# An antibody Fv against a KaiB family protein

The starting design is an antibody Fv that sits across a helix and neighboring loops of a circadian clock KaiB family protein from Nocardioides sp. All structures and binding effects described here are computed predictions, not laboratory measurements.

Target: MNHDCAIEPGDQAEVSHQFRLFIAGASPRSARARNNLVRVCDDTVPGDYAIEVVDVLDQPDLAEDFSVLATPLVVRVTPLPPRRAVGDFTDLQRLAAAMDLYRLPQEESTT

Starting design: VH: QVQLLQSGAELVRPGSSVKISCKASGYTFTDYLIHWVKQRPGQGLEWIGQILPKNGRTHYNGNFRDKATLTADKSSSTAYMHLSSLTSEDSAVYFCARSAYRRRDLDYWGQGTLVTVSA VL: DIQMTQSPASLSVSVGETVTITCRASENIDDRLIWYQQKQGKSPQLLVYAASNLADGVPSRFSGSGSGTQYSLKINSLQSEDFGSYYCQHWFYSLSTFGAGTKLEIK

Folding the sequences together gives this model.
């Protein structure tokens, strides 16, 4: 499986949080999902993340490798273990929890 | 034990530039954001921007996007702010401060650097 | 862009009095609010983070409260070392903004 075909080398090398966002074409739903993921990352780990947007219409092999059954789908590839969430992420607190991204003094993940 | 030590006062002419340093010690420099804050005489605090030394990524107050450039040197644990095209409005004390990005509070501050822009 | 309104701009009070300083945000900031003290000629110092958590070494006469769009810093039984300026700060995504400040002066 090739998980690295679209990753920017500089960003990946110097960030702790790597995400892949799978979409199906350009749409308002895809734009909301991307914008909401950026908002959550900026709120919790500003500057310490990278997001690779993967259009399943352009890269069906990558979508199959990640078992993408619905879009938009975000996968936090690092840190391990991976985290997944489906939707357009309008509930930012739910997205943050699904991605194990917490603000203090909120309870932090112990994993 | 955490310390942010800033470079000394600057007296400069309009139209010139200045670079202020902020040397960090007592913690892992690459794990914390460095913020820069402006304070004009007798006035309040104004957030300029922040840098993550791990990768050099920055975020700026829009009012400073064309005025300030933030950089960091991991090997010397030093952050820098470059101010360009100086005017009298840039005369102020400039602070650096650090934060953990999960909490965002500025828990340690430098002593401040006075910049005076005078014809 | 979130606007912050800090009030009052100044207060003249006596040692032993109780003071309250407020910050209002133009939208819900969900406890993304921090309080600082700055004494004359010094760097600011952290007092309260996440709206209500007292920083290490801060006297218990200081307390932060509020939620949503309205937040307060309270100083019970004011001491002579408490005079100076106070600032709220909010952060929103990757950005931060300070309130205009409150100057606390001896009466």
């Amino acid at each position: 499986m090739n998980h690295d075909c679209a990753i920017e080398p500089g960003d990946q090398a110097e960030v702790s949080h790597q995400f892949r966002l799978f979409i199906a074409g350009a749409s308002p739903r895809s734009a909301r999902a991307r914008n909401n993921l950026v908002r959550v990352c900026d709120d919790t780990v500003p500057g310490d993340y990278a997001i690779e947007v993967v259009d399943v219409l352009d890269q069906p092999d990558l979508a199959e490798d990640f078992s993408v059954l619905a879009t938009p789908l975000v996968v936090r590839v690092t840190p391990l273990p991976p985290r997944r969430a489906v939707g357009d992420f309008t509930d930012l607190q739910r997205l943050a929890a699904a991605m194990d991204l917490y603000r203090l003094p909120q309870e932090e993940s112990t994993t | 034990q955490v310390q942010l030590l800033q470079s000394g006062a600057e007296l400069v002419r309009p139209g010139s530039s200045v670079k202020i340093s902020c040397k960090a010690s007592g913690y892992t420099f690459t794990d914390y954001l460095i913020h820069w804050v402006k304070q004009r005489p007798g006035q309040g605090l104004e957030w300029i921007g922040q840098i993550l030394p791990k990768n050099g990524r920055t975020h700026y107050n829009g009012n400073f996007r064309d005025k300030a450039t933030l950089t960091a040197d991991k090997s010397s644990s030093t952050a820098y702010m470059h101010l360009s095209s100086l005017t009298s409005e840039d005369s102020a004390v400039y602070f650096c401060a650090r934060s953990a990005y999960r909490r965002r509070d500025l828990d340690y501050w430098g002593q401040g650097t006075l910049v005076t822009v005078s014809a | 862009d979130i606007q912050m309104t800090q009030s009052p701009a100044s207060l003249s009070v006596s040692v032993g009095e109780t003071v309250t300083i407020t910050c209002r945000a133009s939208e819900n900031i969900d406890d993304r609010l921090i309080w600082y003290q700055q004494k004359q000629g010094k760097s600011p110092q952290l007092l309260v983070y996440a709206a209500s958590n007292l920083a290490d070494g801060v006297p218990s006469r200081f307390s932060g409260s509020g939620s949503g769009t309205q937040y307060s810093l309270k100083i019970n039984s004011l001491q002579s070392e408490d005079f100076g300026s106070y600032y709220c700060q909010h952060w929103f995504y990757s950005l931060s903004t300070f309130g205009a400040g409150t100057k606390l002066e001896i009466k």

Numbering is sequential along each chain, and antibody residues are always marked heavy or light. CDR-H2 lies along target P46 to Y49 and reaches target E14. CDR-H3 spans target D42 to D48 and L104, while the light chain meets target R39, D42, D43, Q93 and R103. Each trial alters the current lead, initially this design.

## Around the target helix and adjoining loop

What do heavy L33F and light W91F do? Heavy L33 grazes target P46, and light W91 rests against target D43 and R103. Predicted affinity falls sharply, and no reliable pose emerges. The smaller light-chain ring may cover too little surface, though either substitution could be responsible.

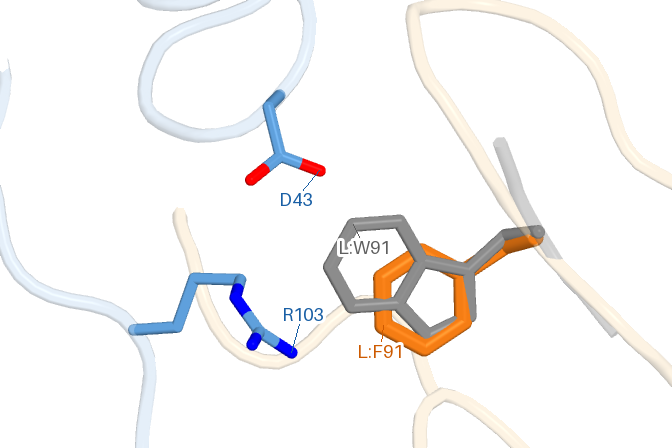
Light W91F beside target D43 and R103, with the old side chain gray, the new one orange and target residues blue. Throughout, dashed lines are the polar contacts of just the one model drawn; the text counts only contacts that most of the models share.

What if light W91Y accompanies light R32Q? Both original residues touch target D43 and R103, the arginine forming a salt bridge to the aspartate. The variant ranks far lower and cannot be placed with confidence, perhaps because two neighboring supports weaken at once.

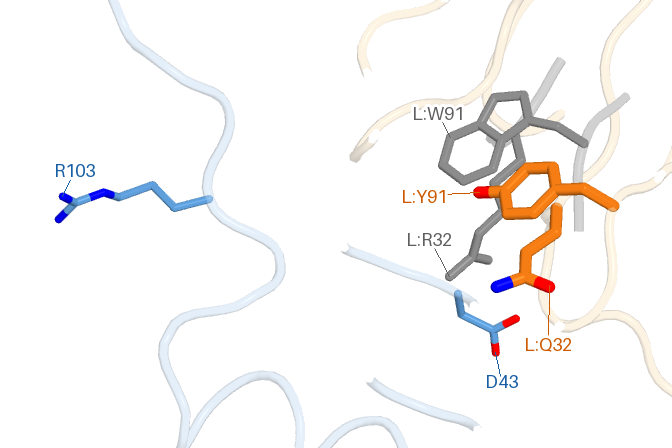
Light R32Q and light W91Y beside target D43 and R103.

How do heavy L52R and heavy R103V fare? The leucine lies against target G47 and D48, the arginine against target L104. The pair is computed to be strongly unfavorable, leaving the pose uncertain. A long, charged replacement for leucine may fit this loop poorly.

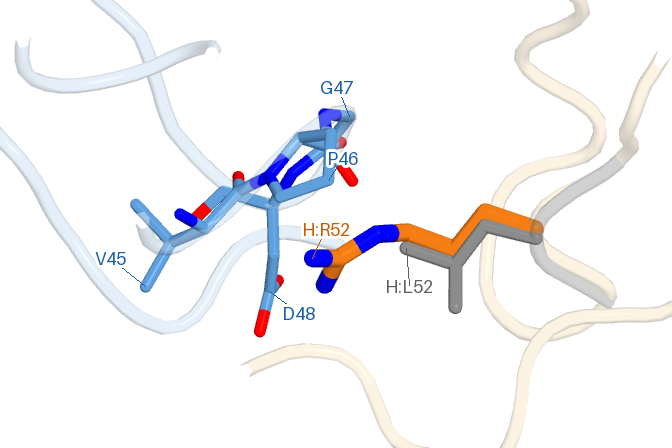
Heavy L52R near target V45, P46, G47 and D48.

What follows from heavy R57D with light Y93S? Heavy R57 pairs with target D11 and hydrogen bonds to the backbone of target G47 and Y49, while light Y93 leans on target R39. Predicted affinity is much lower, with no dependable pose. Aspartate cannot donate those bonds and might repel target D11.

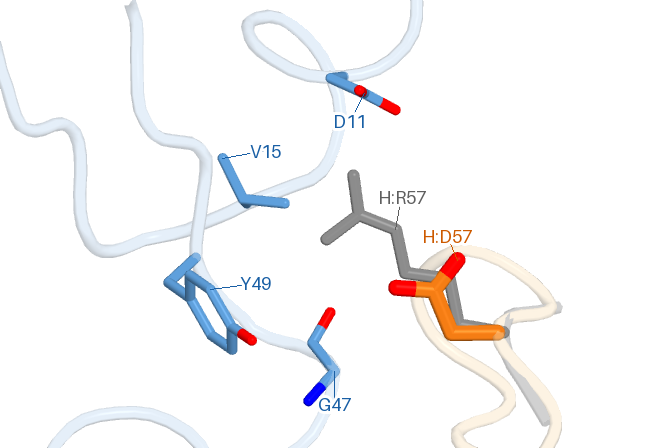
Heavy R57D near target D11, V15, G47 and Y49.

What about heavy L52D and light R32L? These replace the leucine over target G47 and D48 and the arginine paired with target D43. They are expected to hurt badly, and the pose is unresolved. Plausibly, one brings acid against acid while the other removes a salt bridge.

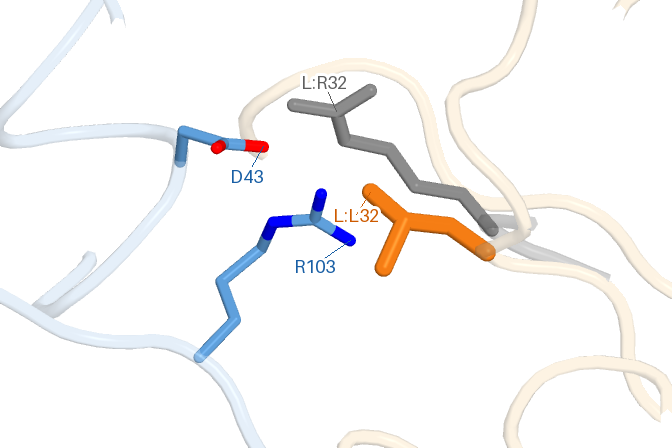
Light R32L beside target D43 and R103.

How does heavy R104K combine with light Y93E? The arginine hydrogen bonds to the backbone of target D42, and the tyrosine contacts target R39. Predicted affinity falls steeply, with no trustworthy placement. Glutamate could attract target R39, but it lacks a ring and may be repelled by target D42 and D43.

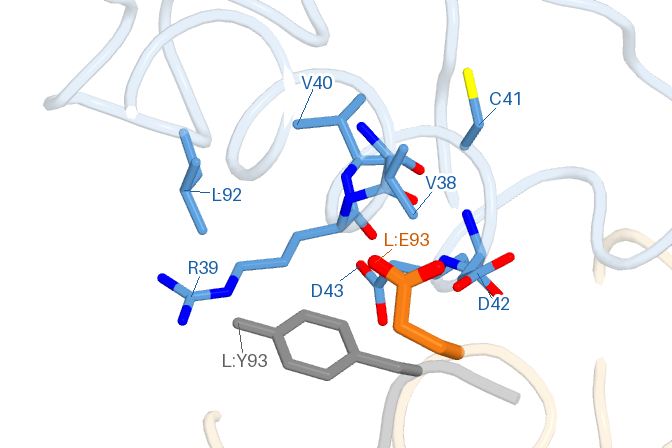
Light Y93E near target R39, D42 and D43.

What happens with two lysines, heavy R57K and light R32K? The original arginines form salt bridges with target D11 and D43, respectively. This design ranks far lower and has no clear pose. Since charge is preserved, arginine's reach or hydrogen bonding probably matters at one or both sites.

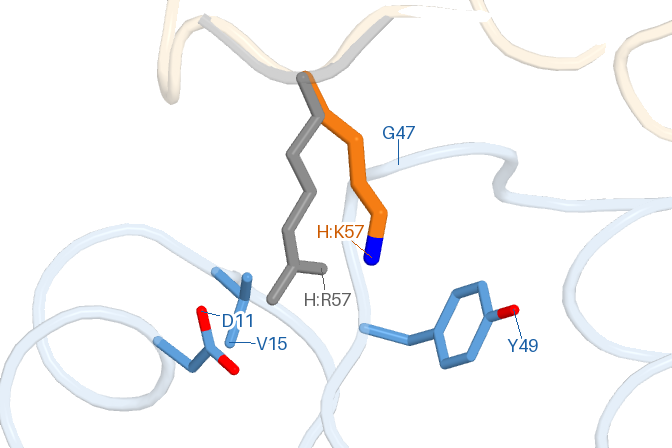
Heavy R57K near target D11, V15, G47 and Y49.

Where do light A50P and light Y93R lead? The alanine has no lasting target contact, while the tyrosine touches target R39. Predicted affinity is far lower, and the arrangement is uncertain. Arginine may repel target R39, or proline may distort CDR-L2.

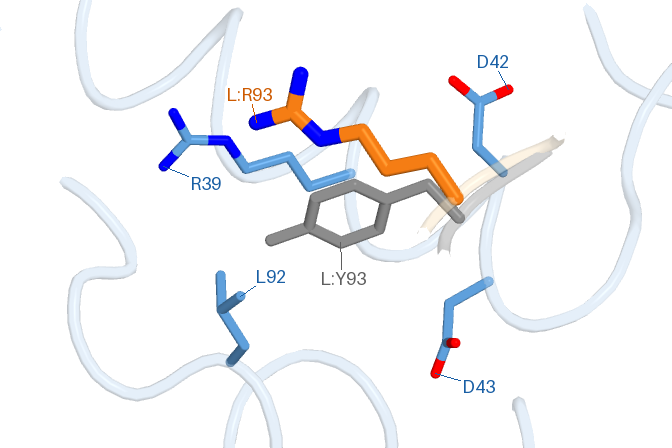
Light Y93R near target R39, D42, D43 and L92.

## CDR-H3 and the light-chain loops

What comes of heavy Y101R with heavy R102Q? The tyrosine covers target V45, P46 and D48, hydrogen bonding to the last. The arginine brushes target H17, T44, V45 and L101 to L104. The change is computed to be highly unfavorable, without a reliable pose. Shifting the positive charge by one position may disrupt the loop's fit.

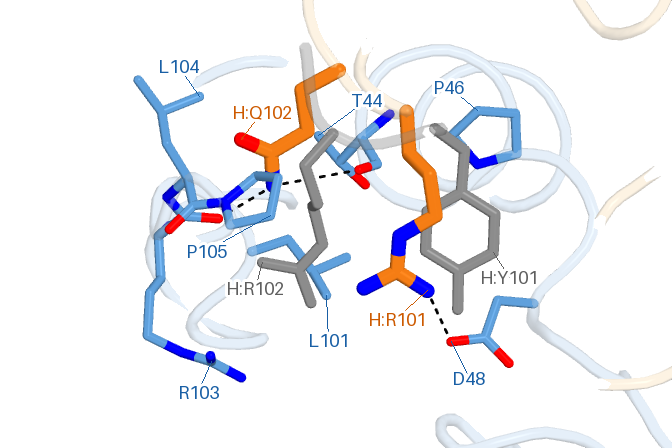
Heavy Y101R and heavy R102Q near target T44, P46, D48, L101 and L104.

How do light A50Y and light S94M compare? The alanine makes no regular contact, and the serine sits against target D42. Together the substitutions are expected to hurt severely. No convincing pose is found, possibly because the larger side chains crowd the interface.

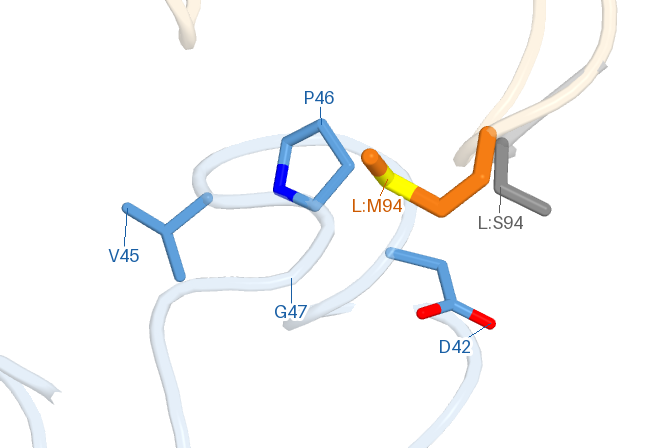
Light S94M near target D42, V45, P46 and G47.

What do heavy Y101V and light D30S bring? The tyrosine lies on target V45 and P46 and bonds to target D48. The aspartate hydrogen bonds to target Q93 and pairs with target R103. Predicted affinity rises, and this becomes the current lead.

The valine keeps contact with target V45, the serine only skims target Q93, and heavy R102 gains a hydrogen bond to the backbone of target D100. Heavy K54 loses its packing against target D48, as does light R32 against target R103. A compact, nonpolar valine may let CDR-H3 settle better, but its effect cannot be separated from the serine's.

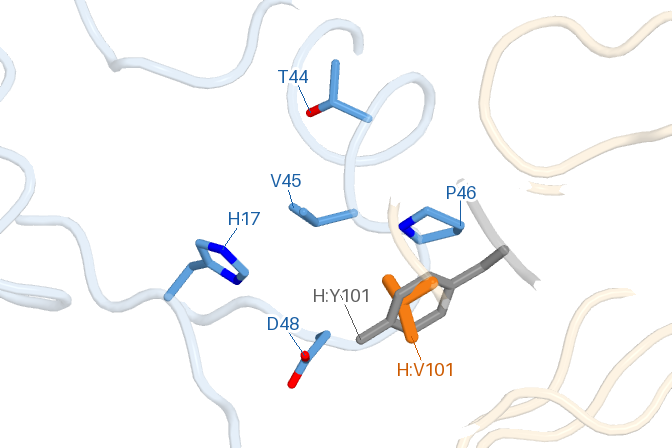
Heavy Y101V near target H17, T44, V45, P46 and D48.

## CDR-H2 and the neighboring loops

What results from heavy L33F with heavy L52I? The first leucine lightly touches target P46, and the second covers target G47 and D48. The variant ranks far lower than the current lead. It adopts a different pose, with phenylalanine on target P46 and isoleucine on target D43 and P46, suggesting that shape matters here beyond hydrophobicity.

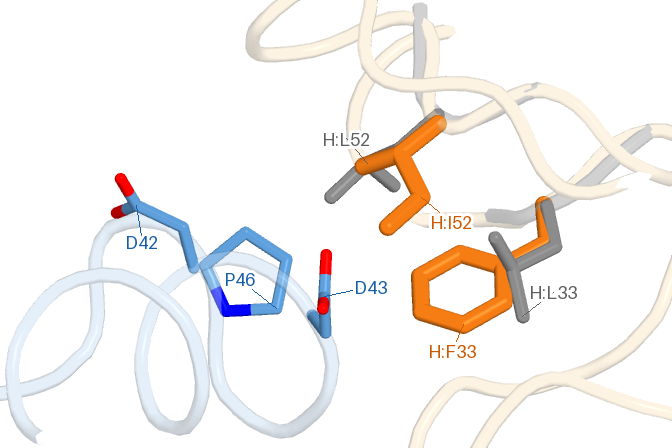
Heavy L33F and heavy L52I near target D42, D43 and P46.

And heavy K54R with light F92E? The lysine touches target E14, hydrogen bonds to target S16 and pairs with target D48. The phenylalanine has no persistent target contact. Predicted affinity falls a long way, and the pose is undetermined. Arginine may fit the lysine's niche poorly, or glutamate may unsettle CDR-L3.

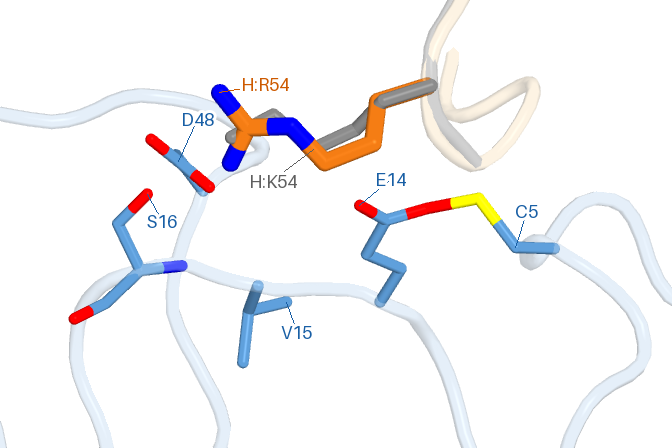
Heavy K54R near target E14, S16 and D48.

How do heavy R104K and light F92L perform? The arginine now bonds to the backbone of target D42 and D43 and rests on target P46, while the phenylalanine lacks a steady target partner. The pair is computed to be very unfavorable, with no secure placement. Both trials containing heavy R104K rank far lower, hinting that lysine cannot reproduce those backbone bonds.

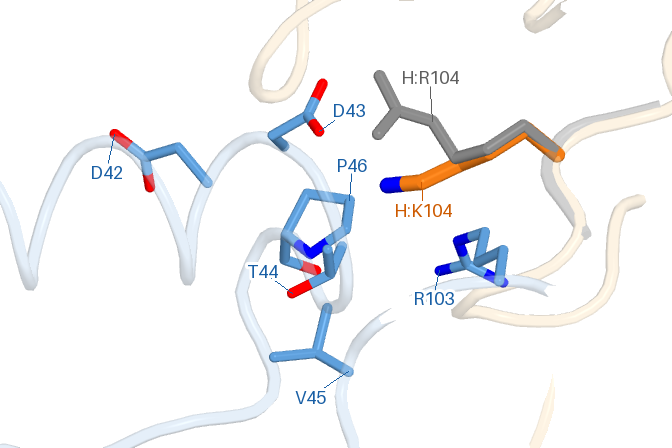
Heavy R104K near target D42, D43 and P46.

## Around the target's C-terminal tail

What changes with heavy G56A and light Y49D? Neither the CDR-H2 glycine nor the framework tyrosine touches the target consistently. Predicted affinity is higher, and both substitutions join the current lead.

Light D49 forms a salt bridge with target R103, while heavy A56 still makes no steady contact. Heavy R102 gains hydrogen bonds to the backbone of target Y102 and L104, and the backbone of heavy R103 bonds to target R103. The new charge pair may hold the tail against CDR-H3, although the alanine could contribute indirectly.

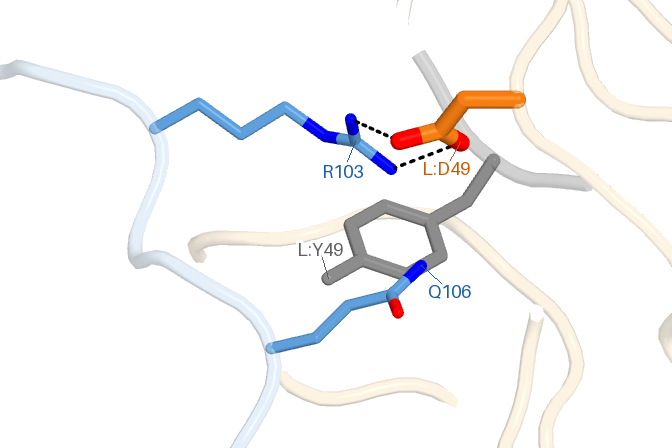
Light Y49D beside target R103 and Q106.

What is the effect of heavy R103S with light A55Q? Despite the like charge of target R103 nearby, heavy R103 lies along target L104 to Q106 and bonds to the backbone of target L104. The alanine grazes target Q106. Predicted affinity is far lower, so the current lead stays.

The serine only brushes target R103, and the glutamine finds no steady partner. Hydrogen bonds form from heavy R102 to target H17 and from the light Y93 backbone to target D43, but those from heavy R102 to target L104 and light W91 to target D43 disappear. Heavy R102 also nears the positive target R76. Serine, like valine earlier, may be too short to support the tail.

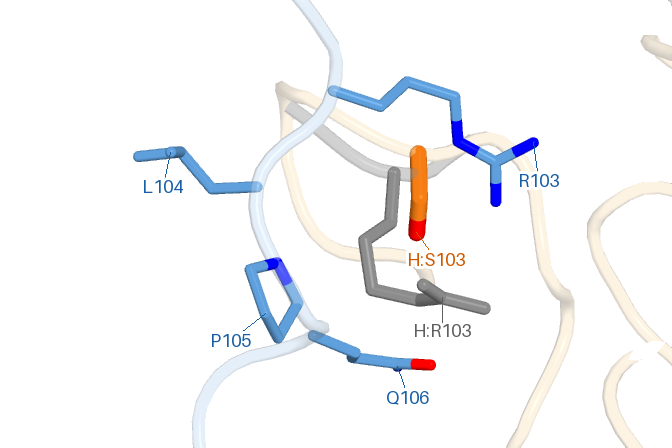
Heavy R103S beside target R103, L104, P105 and Q106.

## The whole interface

The best design carries heavy G56A, heavy Y101V, light D30S and light Y49D. It ranks far higher than the start, and its interface is predicted with confidence.

Final design: VH: QVQLLQSGAELVRPGSSVKISCKASGYTFTDYLIHWVKQRPGQGLEWIGQILPKNARTHYNGNFRDKATLTADKSSSTAYMHLSSLTSEDSAVYFCARSAVRRRDLDYWGQGTLVTVSA VL: DIQMTQSPASLSVSVGETVTITCRASENISDRLIWYQQKQGKSPQLLVDAASNLADGVPSRFSGSGSGTQYSLKINSLQSEDFGSYYCQHWFYSLSTFGAGTKLEIK

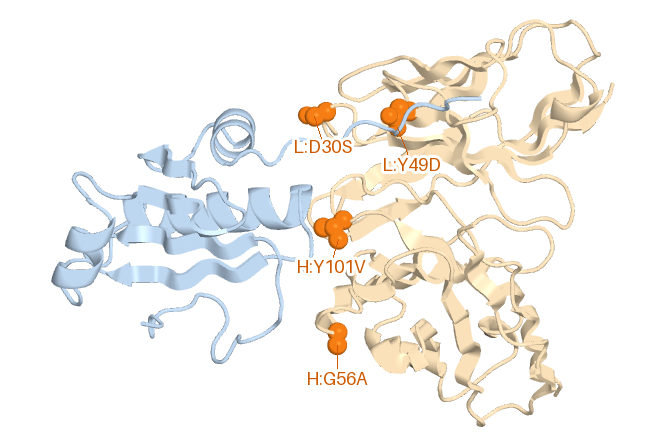
The final complex, with the target pale blue, the antibody pale orange and the substituted side chains as orange spheres.

The predictions favor basic side chains facing the target's acids and exposed backbone. Heavy K54 pairs with target D48 and light R32 with target D43, while heavy R57 bonds to the backbone of target G47 and Y49, and heavy R104 to that of target D42 and D43. Along the tail, they favor the long heavy R102 and heavy R103, with an acid, light D49, opposite target R103.

For packing, they favor heavy L52 and a compact heavy V101 over target V45 to D48, aromatic light W91 and light Y93 against target R103 and R39, and a small light S94 beside target D42. They argue against exchanging arginine and lysine, shortening the contacting arginines, or putting charge in place of heavy L52 or light Y93. Because every trial pairs two substitutions, each single-position preference remains an inference.